Replacing residues in a nanobody against DNA polymerase V

The target is DNA polymerase V, or possibly one domain of it. Its site combines a helical stretch, short strands and nearby loops, with both charged and aromatic side chains.

Target sequence: MPRRYEIHIAFRDSIKIAANGRRTVATVDFVAALSKYNHEFTLAEANCWIENYQHSFRDISTEEGERRTFRLYNPNNGGF

Starting nanobody: QVQLVESGGGLVQAGGSLRLSCAASGFTSSDLRFRWYRQAPGKEREWVAAINSRTGYTYYADSVKGRFTISRDNAKNTVYLQMNSLKPEDTAVYYCNVISFDDDDDVEHYWGQGTQVTVSA

This is the structural model for those sequences.
Amino acid sequence: MPRRYEIHIAFRDSIKIAANGRRTVATVDFVAALSKYNHEFTLAEANCWIENYQHSFRDISTEEGERRTFRLYNPNNGGF
Amino acid sequence: QVQLVESGGGLVQAGGSLRLSCAASGFTSSDLRFRWYRQAPGKEREWVAAINSRTGYTYYADSVKGRFTISRDNAKNTVYLQMNSLKPEDTAVYYCNVISFDDDDDVEHYWGQGTQVTVSA
């Protein structure tokens, strides 16, 4: 079974939606979701995956370190 | 006009080194994600490395970790890929890719034309 399906599902499950429709993912929430699928990612590995596979999510974090926050930008204009 | 220009490719013996450059011009955003991809003949394009221009964080594919280093010249929008301990399986066209996030919540993708890297046994 391809592990990529479970990683993408965990990412989708970690998306939070604010009242104004803004969608964000915190790395800590993504790691927690991955663990539910028996994928034990470090924060660094999770951030690496987001940067590689989630091209419409921008790192909007205001603090340094591995605990990042990513926000969805308009995917229809930025997709391949 | 947005442009990405790769350079530094060539022919090198196994175990050797090359340094690729990606010069970016025409971008108005300061939040750029620089990425290197490569494509060998008959294979799918694969991700190699990335650097986030705002945070400075770097990311690597497992196949190149410890051998390749991505870096950025803070004085210009130029990104480098230092490639050490080259193997024949590193032979590919290397592409620079940029993801640009703008103030209107849009994301745009740009690709360079590529530079050939050939590693002889």

All structures and outcomes here come from computer prediction, with nothing measured. Numbering runs sequentially along each chain, without an antibody scheme. Replacements are always in the nanobody, and each mutant is built from and compared with the current lead, initially the starting design.

1. In CDR3, D105 forms a salt bridge with target R71, and D106 hydrogen-bonds to target N74 and N77. What does D105E/D106T do? Computed binding goes up, and this mutant becomes the current lead. E105 pairs with both R22 and R71 of the target, T106 only grazes the surface, and binder E108 gains a hydrogen bond to target N76. Glutamate's longer reach may help, though neither replacement is tested alone.

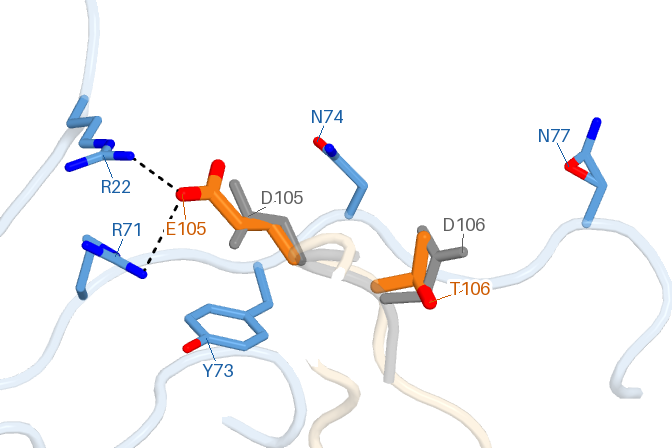
D105E/D106T near target R22, R71, N74 and N77, with old side chains gray, new ones orange and target residues blue. Each close-up shows one of several predicted models, with close polar atoms joined by dashes; the discussion ignores those that don't recur across predictions.

2. CDR3's F101 lies against target S56, F57, R58 and Y73, while its neighbor D102 just brushes Y73. How does F101Y/D102Y fare? Computed binding goes down. Y101 keeps only target R58 and Y73, and Y102 finds no steady partner. New contacts elsewhere apparently do not compensate, and either replacement could be responsible.

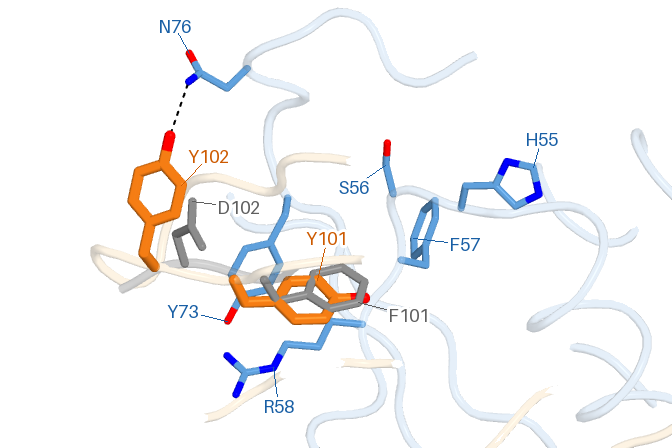
F101Y/D102Y beside target S56, F57, R58 and Y73.

3. Y57 in CDR2 hydrogen-bonds to the backbone of target G65 and rests on target R68. What follows from Y57L? Computed binding holds level, and the current lead stays. Leucine cannot make the hydrogen bond and only skims target D59 and R68, suggesting that the tyrosine's contacts are dispensable here.

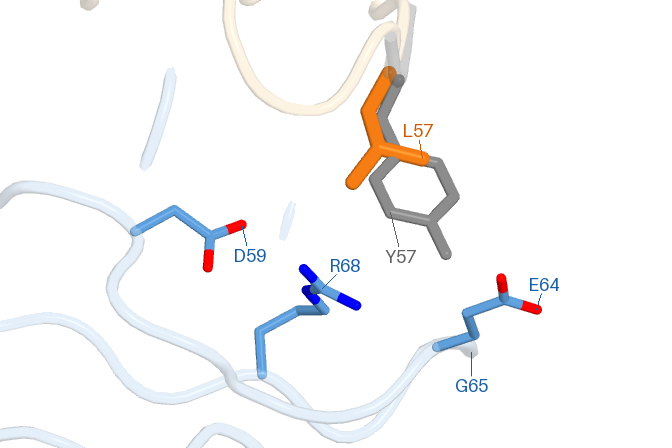
Y57L near target D59, G65 and R68.

4. With binder Y57 on target G65 and R68, and binder F101 on target S56, F57, R58 and Y73, what comes of Y57L/F101Y? Computed binding is about unchanged, so neither is kept. L57 rests on target R68. Y101 gives up target S56 and F57 but hydrogen-bonds to the backbone of target H55, while binder V107 loses its packing on target Y73. Gains and losses may cancel.

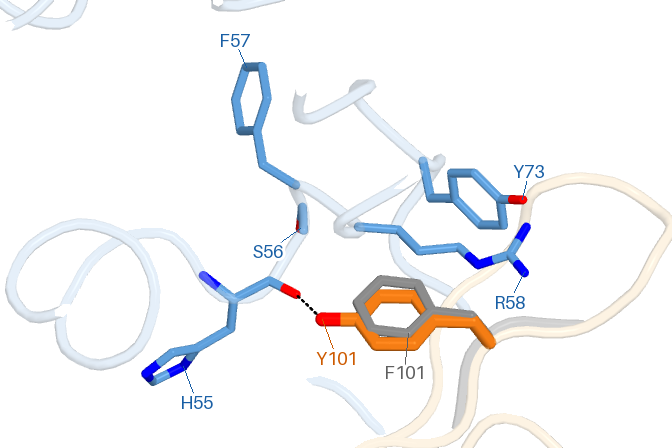
The F101Y replacement among target H55, S56, F57, R58 and Y73.

5. Binder D102 has only a glancing contact with target Y73. What does D102Y do alone? Computed binding drops. The new ring hardly reaches the target either. Binder D104 gains salt bridges to target R22 and R71, but binder F101 and H109 lose packing on target S56 and F80, respectively. The replacement may unsettle CDR3, which could also account for mutant 2.

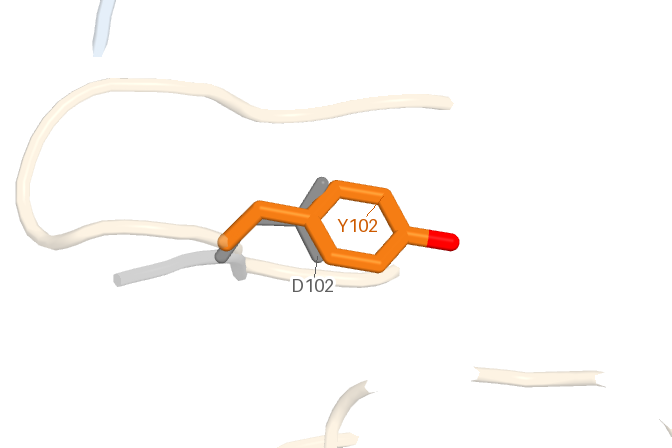
D102Y, with no target residue close enough to draw.

6. R54 in CDR2 forms a salt bridge and a hydrogen bond with target D59 but sits near the like charge of target R58. E108 in CDR3 packs against and hydrogen-bonds to target N76. Where does R54N/E108S leave things? Computed binding stays much the same, as does the current lead. N54 has no steady contact, while S108 preserves the hydrogen bond. Losing a repulsion along with an attraction may explain the balance.

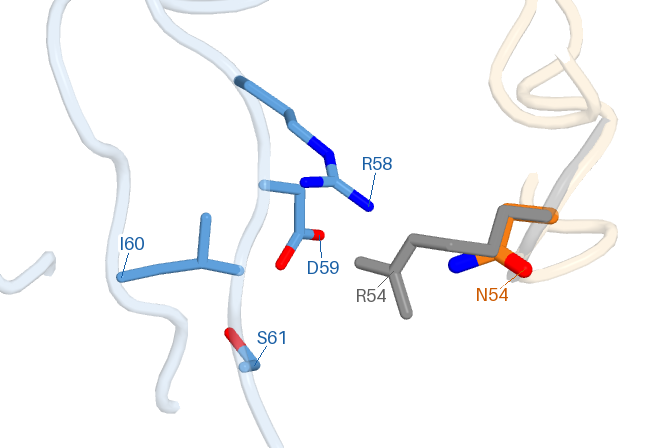
The R54N replacement near target R58, D59, I60 and S61.

7. CDR1's R33 forms a salt bridge with E51 on the target's helix. What is the effect of R33K? Computed binding shows no real change, and arginine stays. Lysine keeps the salt bridge and packs against that glutamate, so either positive side chain seems to serve.

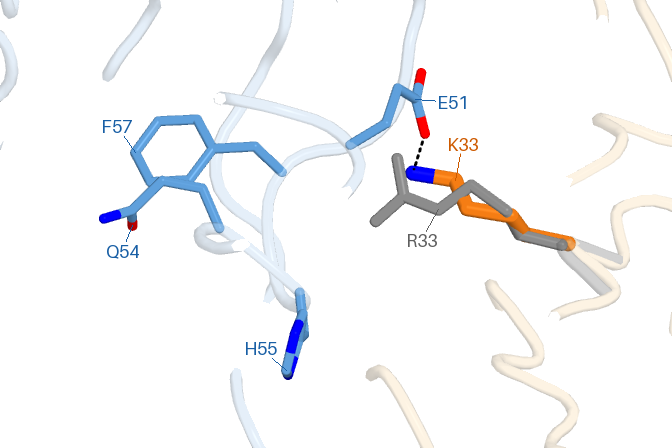
R33K near target E51, Q54, H55 and F57.

8. T55 in CDR2 lightly touches target D59 and R68. How does T55S, which removes a methyl group, turn out? Computed binding goes down. S55 grazes only target R68, and binder R54 loses its salt bridge to target D59, although binder R33 and N52 gain hydrogen bonds. Threonine may help shape the loop, but the contacts give no clear explanation.

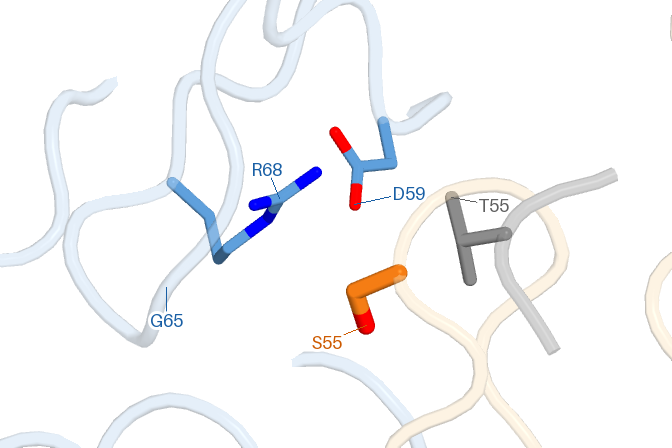
T55S near target D59, G65 and R68.

9. Binder F101 lies on target S56, F57, R58 and Y73, and H109, also in CDR3, lies on target H55 and F80. What happens with F101Y/H109E? Computed binding rises, making this the current lead. Y101 hydrogen-bonds to the backbone of target H55 and packs against H55, R58 and Y73. E109 scarcely touches the target, and binder R35 gains a hydrogen bond to the backbone of target E51. The new hydroxyl may contribute, but mutant 4 made the same bond without a gain, so its surroundings probably matter.

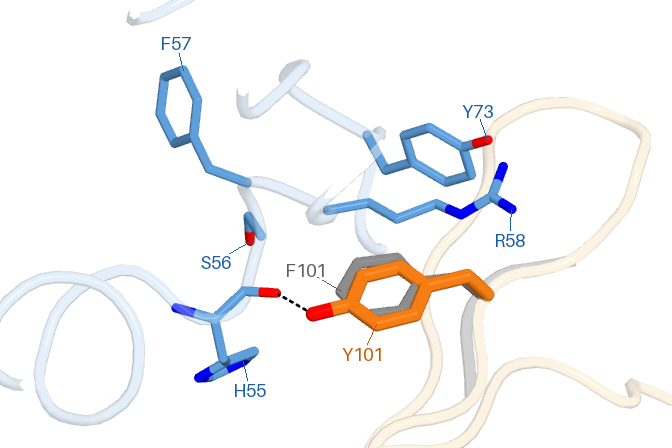
The F101Y replacement against target H55, R58 and Y73.

10. Y59 in CDR2 covers N47, C48 and E51 on the target's helix, while binder E109 just brushes target H55. What does Y59N/E109H bring? Computed binding falls sharply. The complex is no longer predicted with confidence, so no new contacts can be read. Earlier leads carried H109, which makes the loss of the Y59 ring the likelier cause, though it is not isolated.

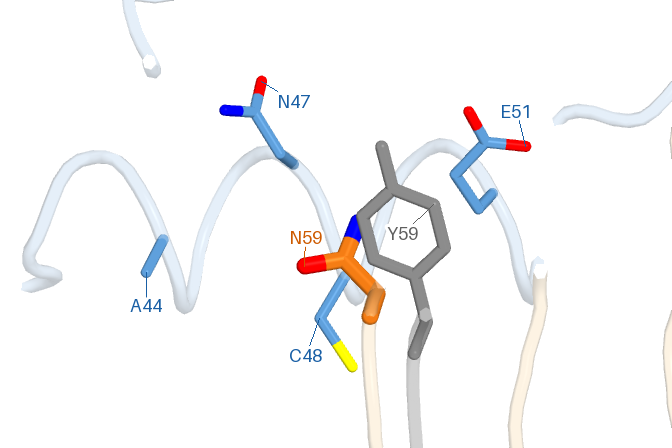
The Y59N replacement near target A44, N47, C48 and E51.

11. Binder Y57 touches target G65 and R68, and binder Y59 spans target N47, C48 and E51. How do the branched side chains of Y57I/Y59V perform? Computed binding goes down by a large margin. I57 has no steady contact, and V59 reaches only target C48. Since leucine was tolerated at 57, the inference again points to 59, where valine is probably too small to cover the helix. Isoleucine may add its own cost.

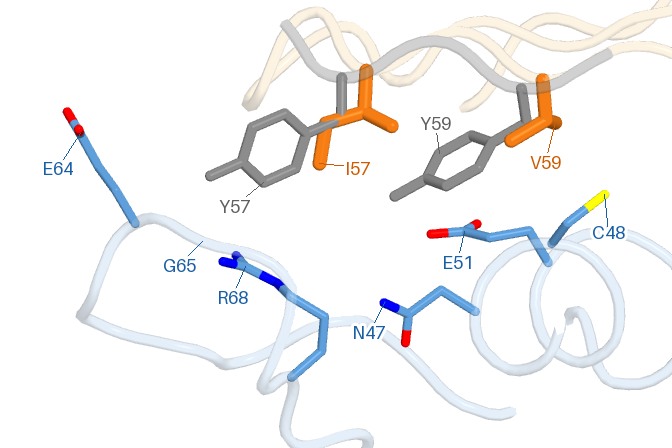
Y57I/Y59V near target N47, C48, E51, G65 and R68.

12. In CDR1, D31 and R33 form salt bridges with target R58 and E51, respectively. What results from D31S/R33K? Computed binding declines. K33 keeps its salt bridge, but S31 offers target R58 only a hydrogen bond, and binder R35 loses its bond to the backbone of target E51. R33K alone was neutral in an earlier lead, so the missing charge at 31 is the likelier cause.

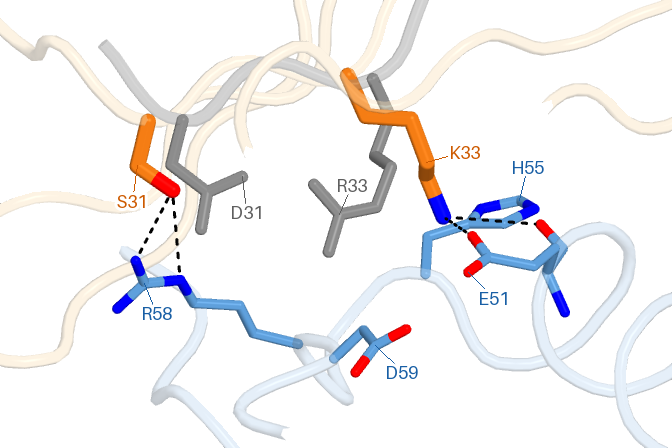
D31S/R33K near target E51, H55, R58 and D59.

13. Binder Y101 packs against target H55, R58 and Y73 and hydrogen-bonds to the H55 backbone. What does reverting it with Y101F do? Computed binding goes down. Phenylalanine returns to target S56 and F57 and keeps R58 and Y73, but loses H55. This single replacement shows that tyrosine is preferred in the current lead, probably for its hydroxyl's bond.

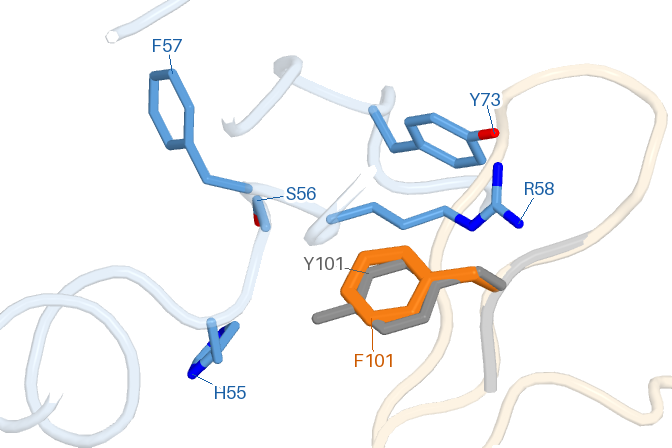
Y101F among target H55, S56, F57, R58 and Y73.

14. Binder D31 pairs with target R58, and binder Y57 touches target G65 and R68. What is the outcome of D31H/Y57K? There is a large fall in computed binding. H31 packs against and hydrogen-bonds to target R58 but forms no salt bridge. K57 keeps the G65 bond and pairs with target E66, yet brings positive charge close to target R68. Both replacements plausibly suit these arginines less well, and their effects cannot be separated.

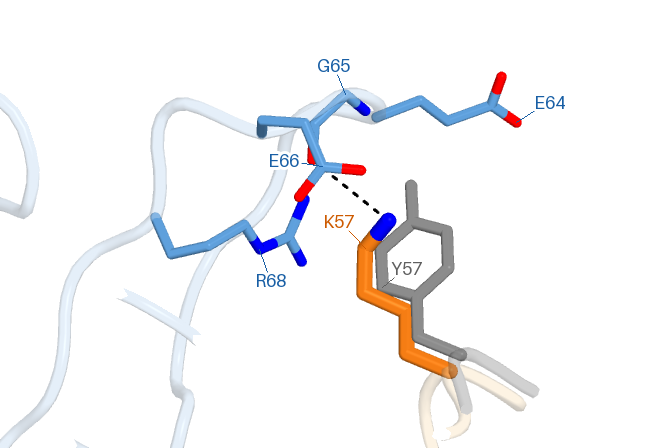
The Y57K replacement near target E64, G65, E66 and R68.

15. V107 in CDR3 sits on target S56, Y73 and P75 and shares a backbone hydrogen bond with target N74. How does V107Y fare? Computed binding goes up, and the mutant becomes the current lead. Y107 keeps those contacts, extends its packing to target H55 and N74, hydrogen-bonds to target S56 and adds a backbone bond with target N76. The larger ring with its polar tip seems to fill this surface better than valine.

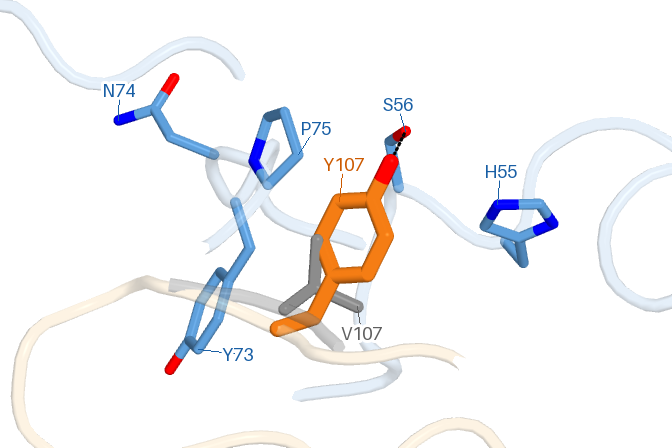
V107Y against target H55, S56, Y73, N74 and P75.

16. Binder Y101 hydrogen-bonds to the backbone of target H55, and binder T106 now rests on target N76. What does Y101F/T106G do? Computed binding drops, and the current lead stands. F101 packs against target F57, R58 and Y73 without that bond, while G106 makes only faint contacts. The lost hydroxyl fits mutant 13, and glycine may also loosen the loop.

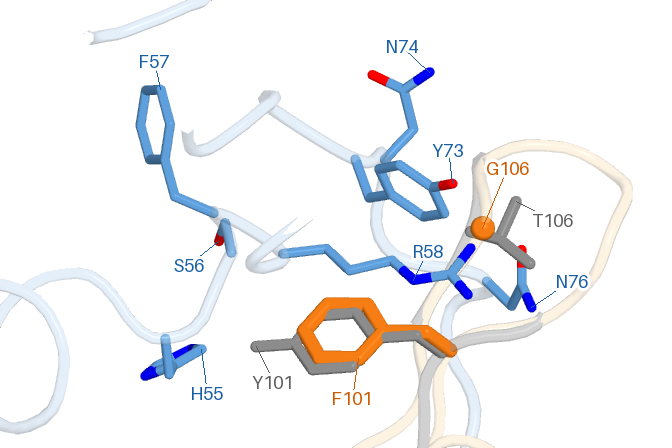
Y101F/T106G near target H55, F57, R58, Y73 and N76.

The best design overall is mutant 15, carrying F101Y/D105E/D106T/V107Y/H109E, all in CDR3. Its computed binding is far above that of the starting design, and its interface is predicted with confidence.

Final nanobody: QVQLVESGGGLVQAGGSLRLSCAASGFTSSDLRFRWYRQAPGKEREWVAAINSRTGYTYYADSVKGRFTISRDNAKNTVYLQMNSLKPEDTAVYYCNVISYDDDETYEEYWGQGTQVTVSA

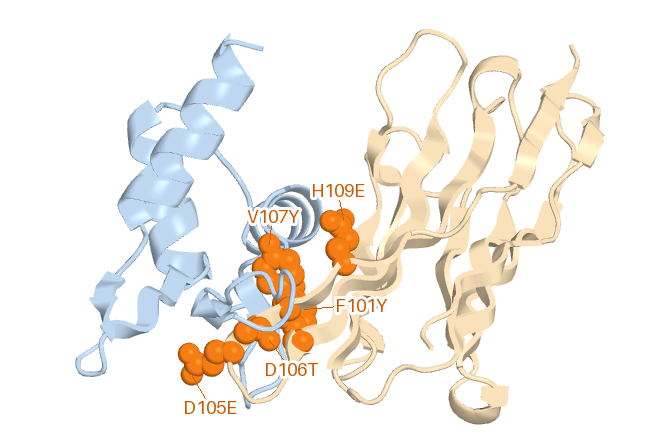
The final complex, with the target pale blue, the nanobody pale orange and side chains that differ from the start as orange spheres.

Against this target, the predictions favor tyrosines at binder 101 and 107, whose rings pack around target Y73 and whose hydroxyls can reach the H55 backbone and S56. They also appear to favor a broad ring at binder 59 over the helix at target N47, C48 and E51, though the evidence comes only from double mutants.

The favored charges complement the site: an acid at binder 31 for target R58, arginine or lysine at 33 for target E51, and glutamate at 105 near target R22. The gains with E105, T106 and E109 all come from paired replacements, so their individual worth is uncertain. Binder 54, 57 and 108 tolerate some change.

The predictions argue against tyrosine at binder 102, serine at 55 and a return to phenylalanine at 101. Less directly, they discourage small side chains at 59, losing the acid at 31 and placing positive charge beside target R68.